The binder covers a surface of the TNT domain-containing protein from Streptococcus intermedius where helices present hydrophobic side chains among charged ones, beside a region of strands and loops. All structures and outcomes described here are computed predictions, not experimental measurements.

Target sequence: MEAPSLAGANHSKTSTSLREFFKERGVVFSESGSKAGKESKIFKAEKVTLENGEVAYKSADLVNGQPVLVRSRNFLDEAGKIKWPAANGFVVDSAGNPITKPANLKAGQVIDRFGSNGGRFTSPVDNGEKLAFNTRGLPYPEGYQEYHQYEVVKDITKENILKAYNEVPQKLQYFLNERLSKYGNPVDVLSDVKKGQIAKVFGHGGGTQIQFGSNLEYYEILGFLKEVK

Starting minibinder, 88 residues: NKYALMFARLLLRDLSGDDDDYYGYSSSSSSLSSRTRRLIREAREIQDEAEAQGLPNDERILARLLGILLEIDGDVAAEFAEFLAEFA

Predicted starting complex, target first:
Amino acid sequence: MEAPSLAGANHSKTSTSLREFFKERGVVFSESGSKAGKESKIFKAEKVTLENGEVAYKSADLVNGQPVLVRSRNFLDEAGKIKWPAANGFVVDSAGNPITKPANLKAGQVIDRFGSNGGRFTSPVDNGEKLAFNTRGLPYPEGYQEYHQYEVVKDITKENILKAYNEVPQKLQYFLNERLSKYGNPVDVLSDVKKGQIAKVFGHGGGTQIQFGSNLEYYEILGFLKEVK
Amino acid sequence: NKYALMFARLLLRDLSGDDDDYYGYSSSSSSLSSRTRRLIREAREIQDEAEAQGLPNDERILARLLGILLEIDGDVAAEFAEFLAEFA
């Protein structure tokens, strides 16, 4: 029962690694916005006012032909592209490696996320207290993504992940393997849950980020997370 | 068998294609009709209800899910039906 290396999931020194990870999950990165092509040196981010009165700016990054919104023009490079941080936004050491440790999530803990269960980045909710939005390293307006909370219902350990993985029918194992094996052994990928402090990016930073090995949905399906309604 | 709902969730995830990870990008937002998004939402609500009631193998619920999947994508519905037949 030797677990292969999770090289792709653990290689987070640069935004290039993160960018490739998301492309394999169907995330499409735009090389330029509609006006930020290879011919423009300075992209002029259009200002918009949201329904709640919040001011935002149109980036050159497109989703479904629509600009992704950011809270500040300072979050965009000269081409209008979002300046995604290295190392998944974690504080790094002098060598540029993320400063993280195993999250060791236990049953009863609560975490949250701005975004669907199709992502893997969360924050702790300690004693019912959520981290301030501007500590989370998110470039978007606060209302841009739906807010969700999850309870850890079973300790997230390699032993428990392995047991859950082995108890599903072979067809489900093949389904999971098809989606996960390009990142490493599926049990190792899912077991690799780490936490660290967010750098000063897209706001104040300093919040704790919990990075799951894959999308939260897999952990819900395997019985480790449940959404708090 | 209890794994039918798990498999249905995995299939619905593939159909939705939503990937709003750390950076909030969605890989599927360009292709889904409003009808398809509604059907996916309906299927997820049925699954949530079944899990809340402790009915993961209720044949009526599984038939409803199969019907919804068929309205969305016949190939996905066939995968679900094959799974159900193997474990029925």

On the binder's first helix, Tyr3, Met6, Phe7 and Leu10 lie against a target patch that includes Leu172, Phe175 and Ile221. Binder Arg13 and Asp14 form salt bridges with target Glu217 and Arg179, respectively. The following loop reaches target Trp84, Arg113 and Phe121, while binder Phe83 and Phe87 rest on target Pro169.

## Mutant 1

Introduced into the starting design, arginine in place of Tyr3, leucine in place of Asp14 and phenylalanine in place of Tyr25 produce a predicted loss in binding. No reliable pose emerges, so only the old contacts offer clues. Tyr3 covers target Val168, Pro169 and Leu172, a nonpolar site probably ill suited to arginine, and leucine cannot reproduce the salt bridge to target Arg179.

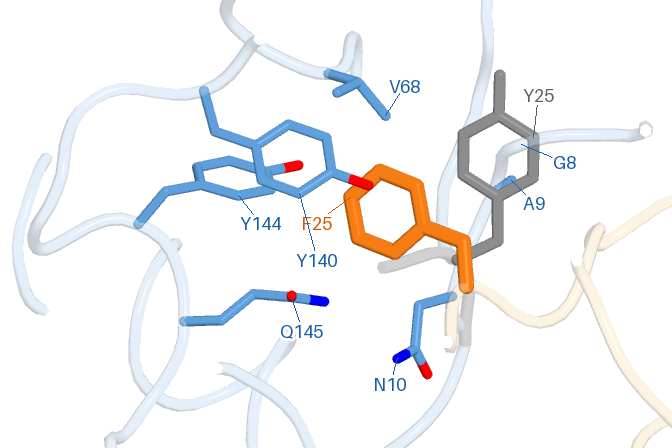
Phenylalanine in place of Tyr25 near target Val68 and Tyr140, with the old side chain gray, the new one orange and target residues blue. In every panel, a dashed line is a polar contact in that particular model; the text counts only contacts that most of the models share.

## Mutant 2

With methionine in place of Arg9, threonine in place of Asp20 and valine in place of both Tyr23 and Ser26, predicted binding is roughly maintained. The shifted loop gives up hydrogen bonds to target Arg113, Ser116 and Tyr140, while Val26 settles against target Val63. Those bonds appear dispensable in this combination. The starting design remains the running best.

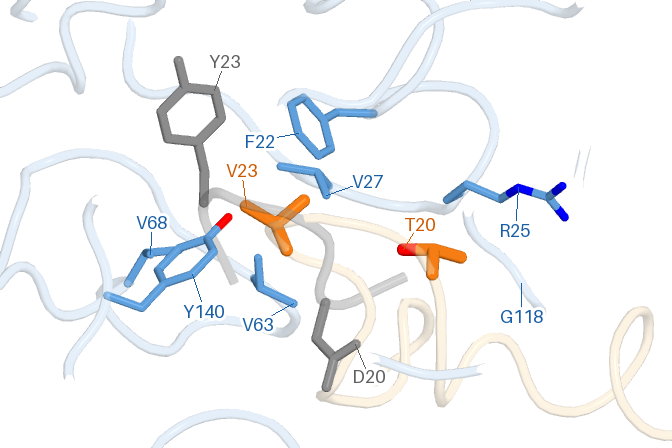
Valine in place of Tyr23 and threonine in place of Asp20, with the old binder overlaid on the new pose near target Val63, Gly118 and Tyr140.

## Mutant 3

Carrying lysine in place of Phe7, leucine in place of Tyr22 and isoleucine in place of Glu86, the modelled complex appears less stable than the running best. Its geometry is uncertain. Phe7 lies on target Leu172 and Phe175, where burying a charge could be costly, although losing the Tyr22 ring may also matter.

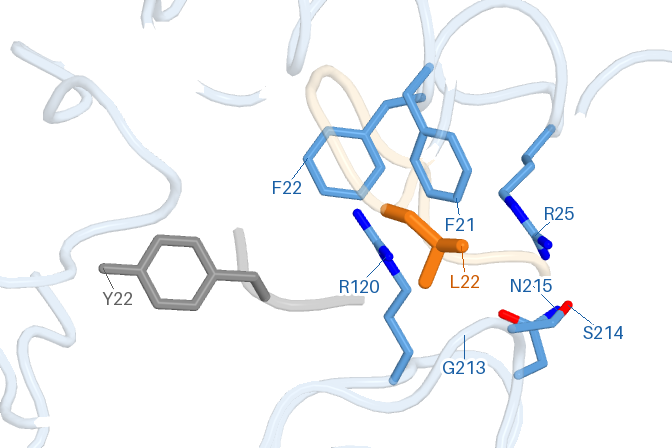
Leucine in place of Tyr22, overlaid on the earlier pose, with target Phe21, Phe22 and Arg120.

## Mutant 4

The mutant with lysine in place of Met6 and glycine in place of Tyr22 is predicted to bind better than the running best. Lys6 keeps methionine's contact with target Ile221, presumably through its hydrocarbon stem. Glycine surrenders tyrosine's extensive packing, but in the shifted pose binder Tyr23 takes over target Phe121 and binder Asp20 hydrogen-bonds to target Gln145. Added flexibility may let the loop resettle. Both changes are carried forward.

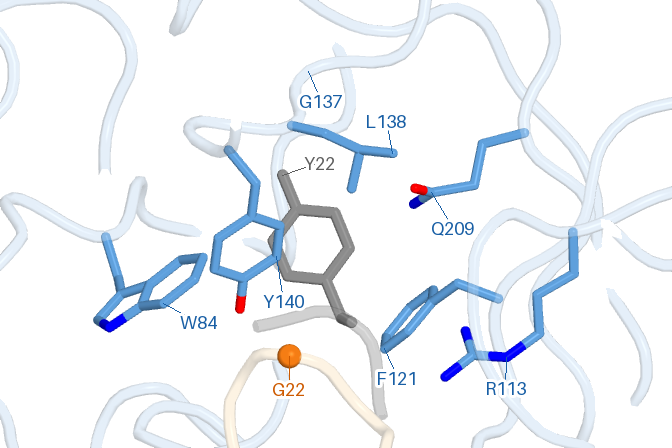
Glycine in place of Tyr22, with target Trp84, Arg113 and Phe121.

## Mutant 5

The binder is altered by histidine in place of Tyr3 and tyrosine in place of Arg13. Its predicted grip is greatly loosened, and it cannot be placed reliably. Histidine offers less nonpolar surface to target Val168, Pro169 and Leu172, and tyrosine lacks the charge that pairs Arg13 with target Glu217. Either could account for the decline.

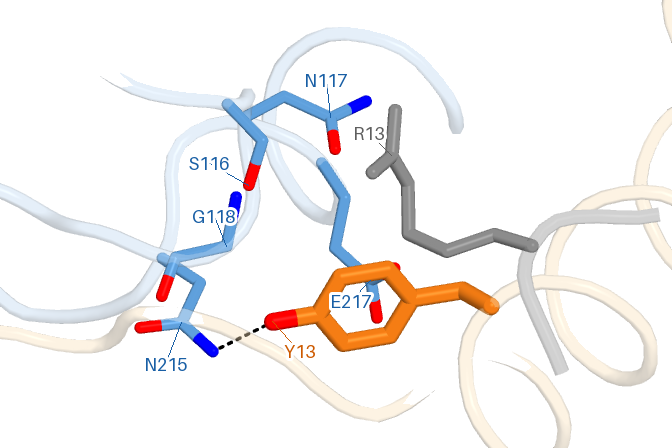
Tyrosine in place of Arg13, with target Asn117, Gly118 and Glu217.

## Mutant 6

Introduced into the running best, phenylalanine in place of Tyr25, glycine in place of Ser30 and isoleucine in place of Phe83 produce a loss in computed binding. Beforehand, Tyr25 touches target Pro4, Ser30 grazes the surface and Phe83 covers target Pro169 and Lys171. Removing that last ring is a plausible cause, but there is no dependable pose to check.

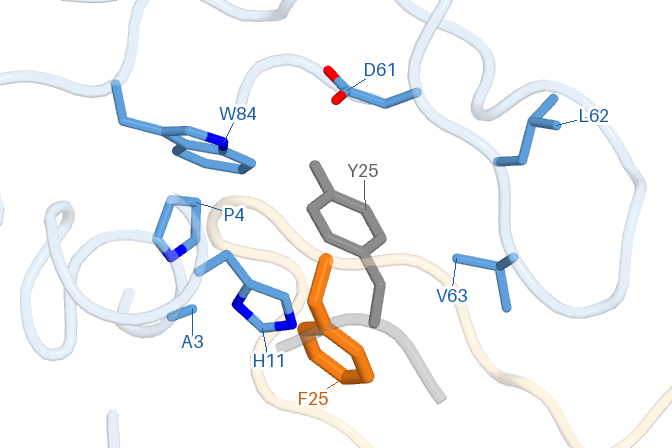
Phenylalanine in place of Tyr25, overlaid on the earlier pose, with target Pro4, Val63 and Trp84.

## Mutant 7

With phenylalanine in place of both Leu10 and Tyr25, valine in place of Tyr23 and glycine in place of Ser30, expected binding is sharply reduced. The new arrangement is unresolved. Leu10 sits among target Phe175, Glu217, Tyr218 and Ile221, where a rigid ring may not fit, and valine may not reach Tyr23's partners, target Trp84 and Phe121.

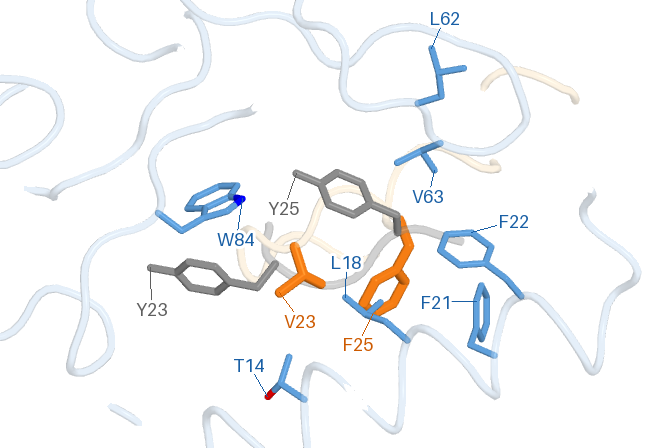
Valine in place of Tyr23 and phenylalanine in place of Tyr25, with target Leu18, Val63 and Trp84.

## Mutant 8

Carrying valine in place of both Phe7 and Leu10 and glutamate in place of Asp14, the modelled complex appears far more stable than the running best. Both valines touch less of the target but retain its Phe175, and Glu14 preserves the salt bridge to target Arg179. The binder shifts, bringing its Lys6 against target Glu220 and its Glu79 against target Phe175, though also near the like charge of target Glu178. Smaller hydrophobic groups and a longer acid may seat the helix better. All three changes are kept.

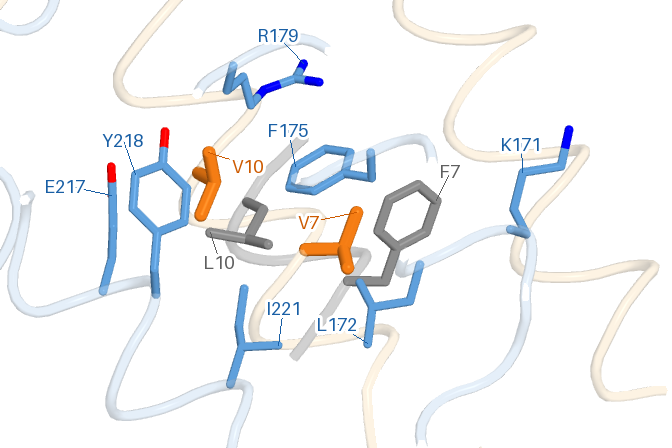
Valine in place of Phe7 and Leu10, with target Leu172, Phe175 and Glu217.

## Mutant 9

The mutant with glutamate in place of Arg13, leucine in place of Gly17 and glycine in place of Asp18 is predicted to bind far worse than the running best. Glu13 hydrogen-bonds to target Ser116, but the bridge to target Glu217 disappears, as does Asp18's hydrogen bond to target Asn64. Reversing a charge beside an acidic partner is a likely contributor.

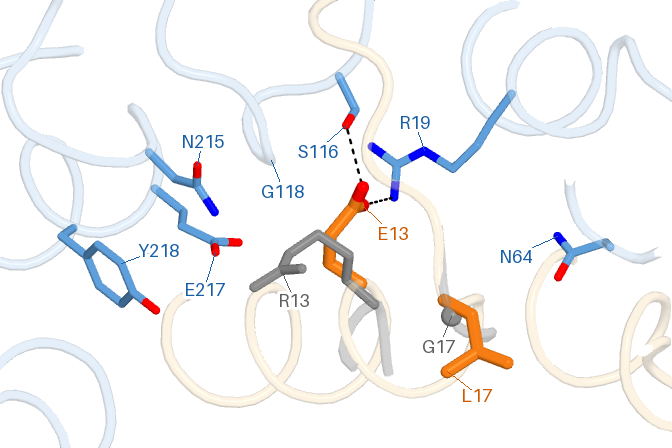
Glutamate in place of Arg13 and leucine in place of Gly17, with target Asn64, Ser116 and Glu217.

## Mutant 10

The binder is altered by isoleucine in place of Val10 and alanine in place of both Gly24 and Ser26. Its predicted grip stays about as it was. Isoleucine retains valine's contacts and also reaches target Tyr218, while neither alanine engages the target. A slightly larger aliphatic group seems tolerated, but the changes are not kept.

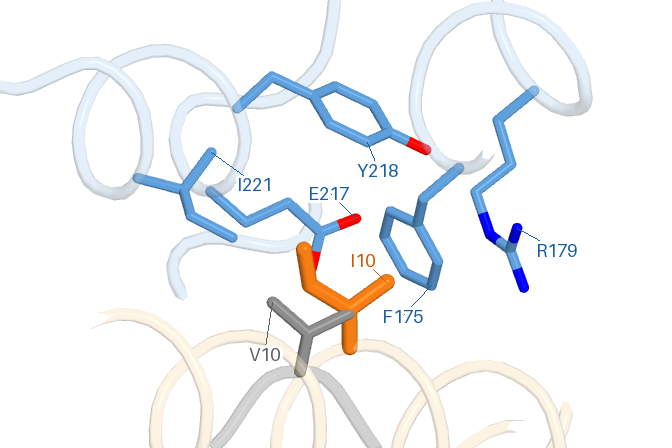
Isoleucine in place of Val10, with target Phe175, Glu217 and Tyr218.

## Mutant 11

Introduced into the running best, methionine in place of Val10, asparagine in place of Ser16 and tryptophan in place of Phe83 produce a predicted loss in binding. Methionine also reaches target Tyr218, and tryptophan keeps phenylalanine's partners. However, position 16 loses its backbone hydrogen bond to target Asn64, and binder Glu79 no longer lies against target Phe175. The added bulk may displace neighbouring contacts.

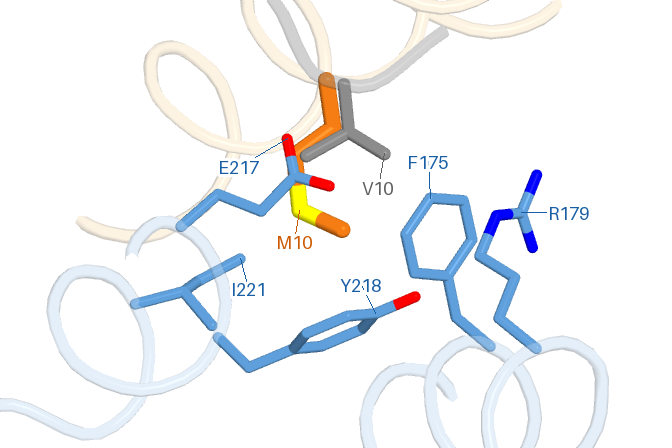
Methionine in place of Val10, with target Phe175 and Tyr218.

## Mutant 12

With tryptophan in place of Glu14, glycine in place of Ser30 and methionine in place of Glu79, computed binding is greatly reduced. In the running best, both glutamates pair with target Arg179. Tryptophan lies against that arginine and target Phe22, while methionine makes no lasting contact. The new packing apparently cannot make up for the lost charge pairing.

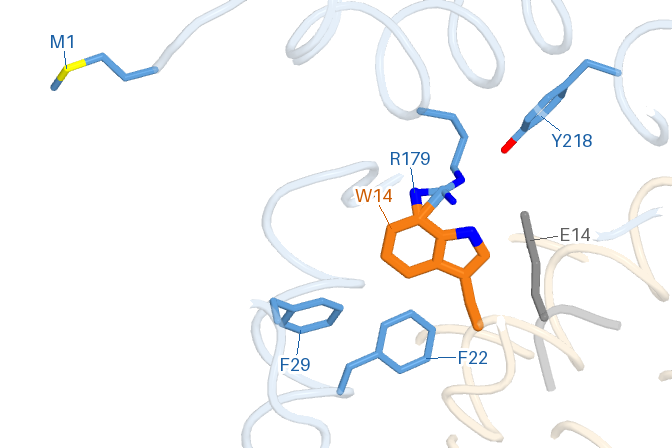
Tryptophan in place of Glu14, with target Phe22 and Arg179.

## Mutant 13

Carrying proline in place of Asp20, asparagine in place of Tyr23, valine in place of Gln47 and aspartate in place of Glu86, the modelled complex appears more stable than the running best. Pro20 gives up the hydrogen bonds to target Ser116, but its backbone still holds target Arg113 and adds target Gln145, and it rests on target Gly118. Proline may usefully stiffen the loop, though its effect is not isolated. The other new residues make no persistent contact, and binder Asp21 loses its salt bridge to target Arg120. All four changes are carried forward.

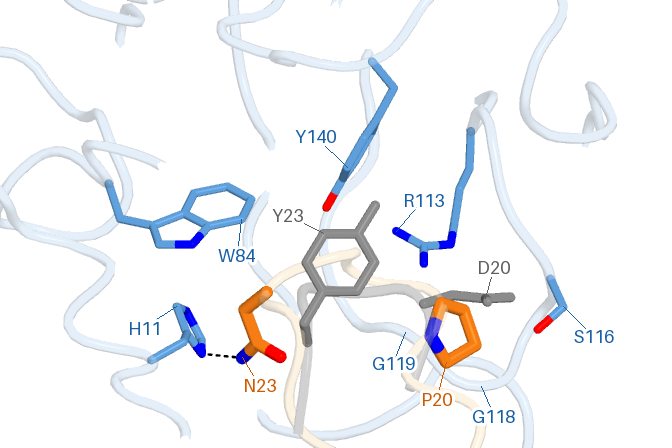
Proline in place of Asp20 and asparagine in place of Tyr23, with target Trp84, Arg113 and Gly118.

## Mutant 14

The mutant with glutamate in place of Tyr3 and tyrosine in place of Asp21 is predicted to bind far worse than the running best. Glu3 keeps target Leu172 but loses target Val168 and Pro169. Tyr21 abandons aspartate's salt bridge to target Arg113 and hydrogen bond to the backbone of target Arg120. Both helix and loop probably lose anchorage.

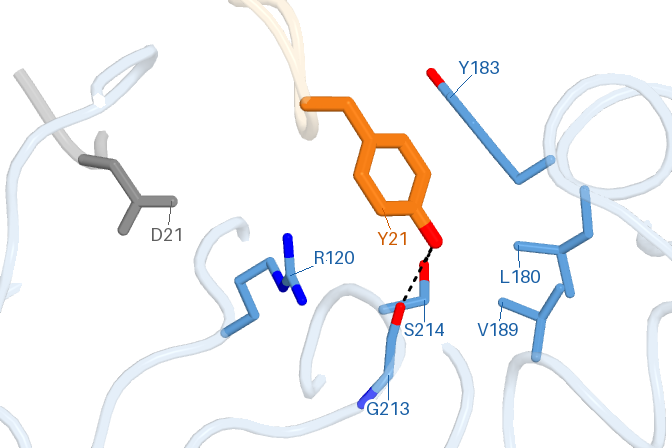
Tyrosine in place of Asp21, with the old binder overlaid on the new pose near target Arg120 and Tyr183.

## Mutant 15

The binder is altered by tryptophan in place of Leu11 and isoleucine in place of Gly22. Its predicted grip is much loosened. Tryptophan, like leucine, touches target Phe175. Isoleucine finds no stable partner, and neighbouring Asp21 lets go of target Arg113, Gly119 and Arg120. A branched residue may disfavor the loop shape that glycine allows, or tryptophan may push the binder aside.

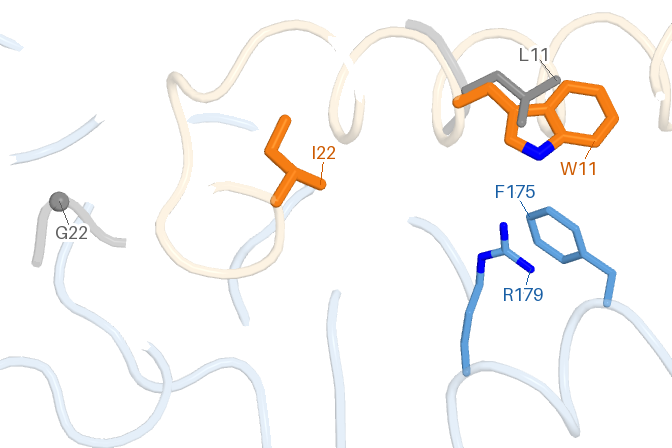
Tryptophan in place of Leu11 and isoleucine in place of Gly22, with the old binder overlaid on the new pose and target Phe175 and Arg179 drawn.

## Mutant 16

Introduced into the running best, glutamine in place of Leu11 and isoleucine in place of Tyr25 produce essentially no net change in predicted binding. Glutamine only brushes target Phe175, suggesting that leucine's contact there is not essential. Position 25 has no regular partner before or after. Neither change is kept.

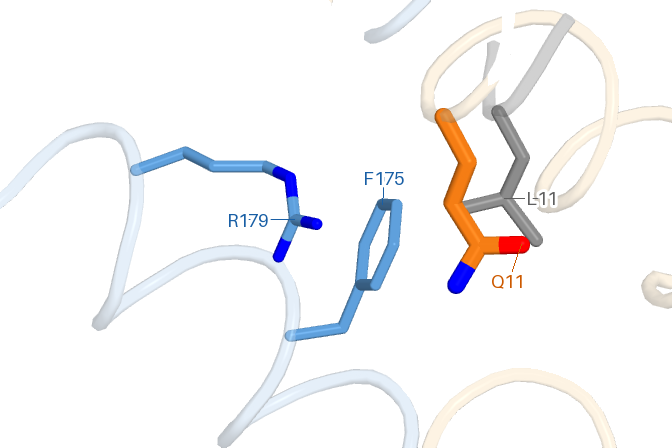
Glutamine in place of Leu11, with target Phe175 and Arg179.

## The resulting design

The best design overall is mutant 13, which includes the changes from mutants 4 and 8 and is predicted to bind far better than the start, with a confidently modelled interface.

Final sequence: NKYALKVARVLLRELSGDDPDGNGYSSSSSSLSSRTRRLIREAREIVDEAEAQGLPNDERILARLLGILLEIDGDVAAEFAEFLADFA

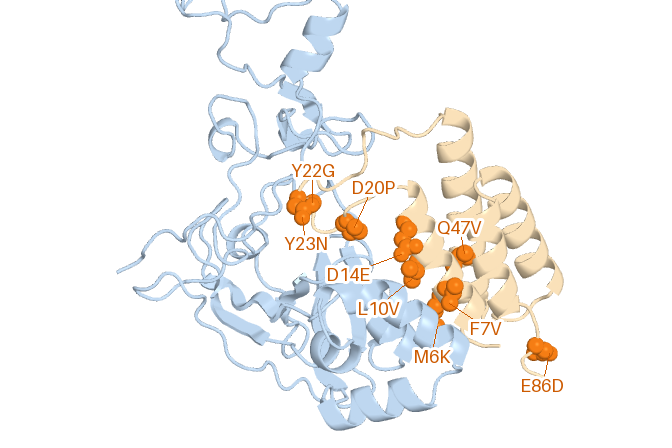
The final complex, with the target pale blue, the binder pale orange and side chains that differ from the start as orange spheres.

Because every mutant combines changes, preferences at single positions are inferences. The predictions favor aromatic residues at binder positions 3 and 83, around target Leu172, and compact aliphatic residues at 7 and 10, against target Phe175. Lysine suits position 6, beside target Glu220 and Ile221. Around this hydrophobic centre they favor complementary charges: arginine at 13 for target Glu217, glutamates at 14 and 79 for target Arg179, and aspartate at 21 for target Arg113, flanked by proline at 20 and glycine at 22.

The predictions argue against placing charge at binder positions 3 or 7, removing those complementary charges, or crowding target Phe175 with large rings at binder positions 10 or 11.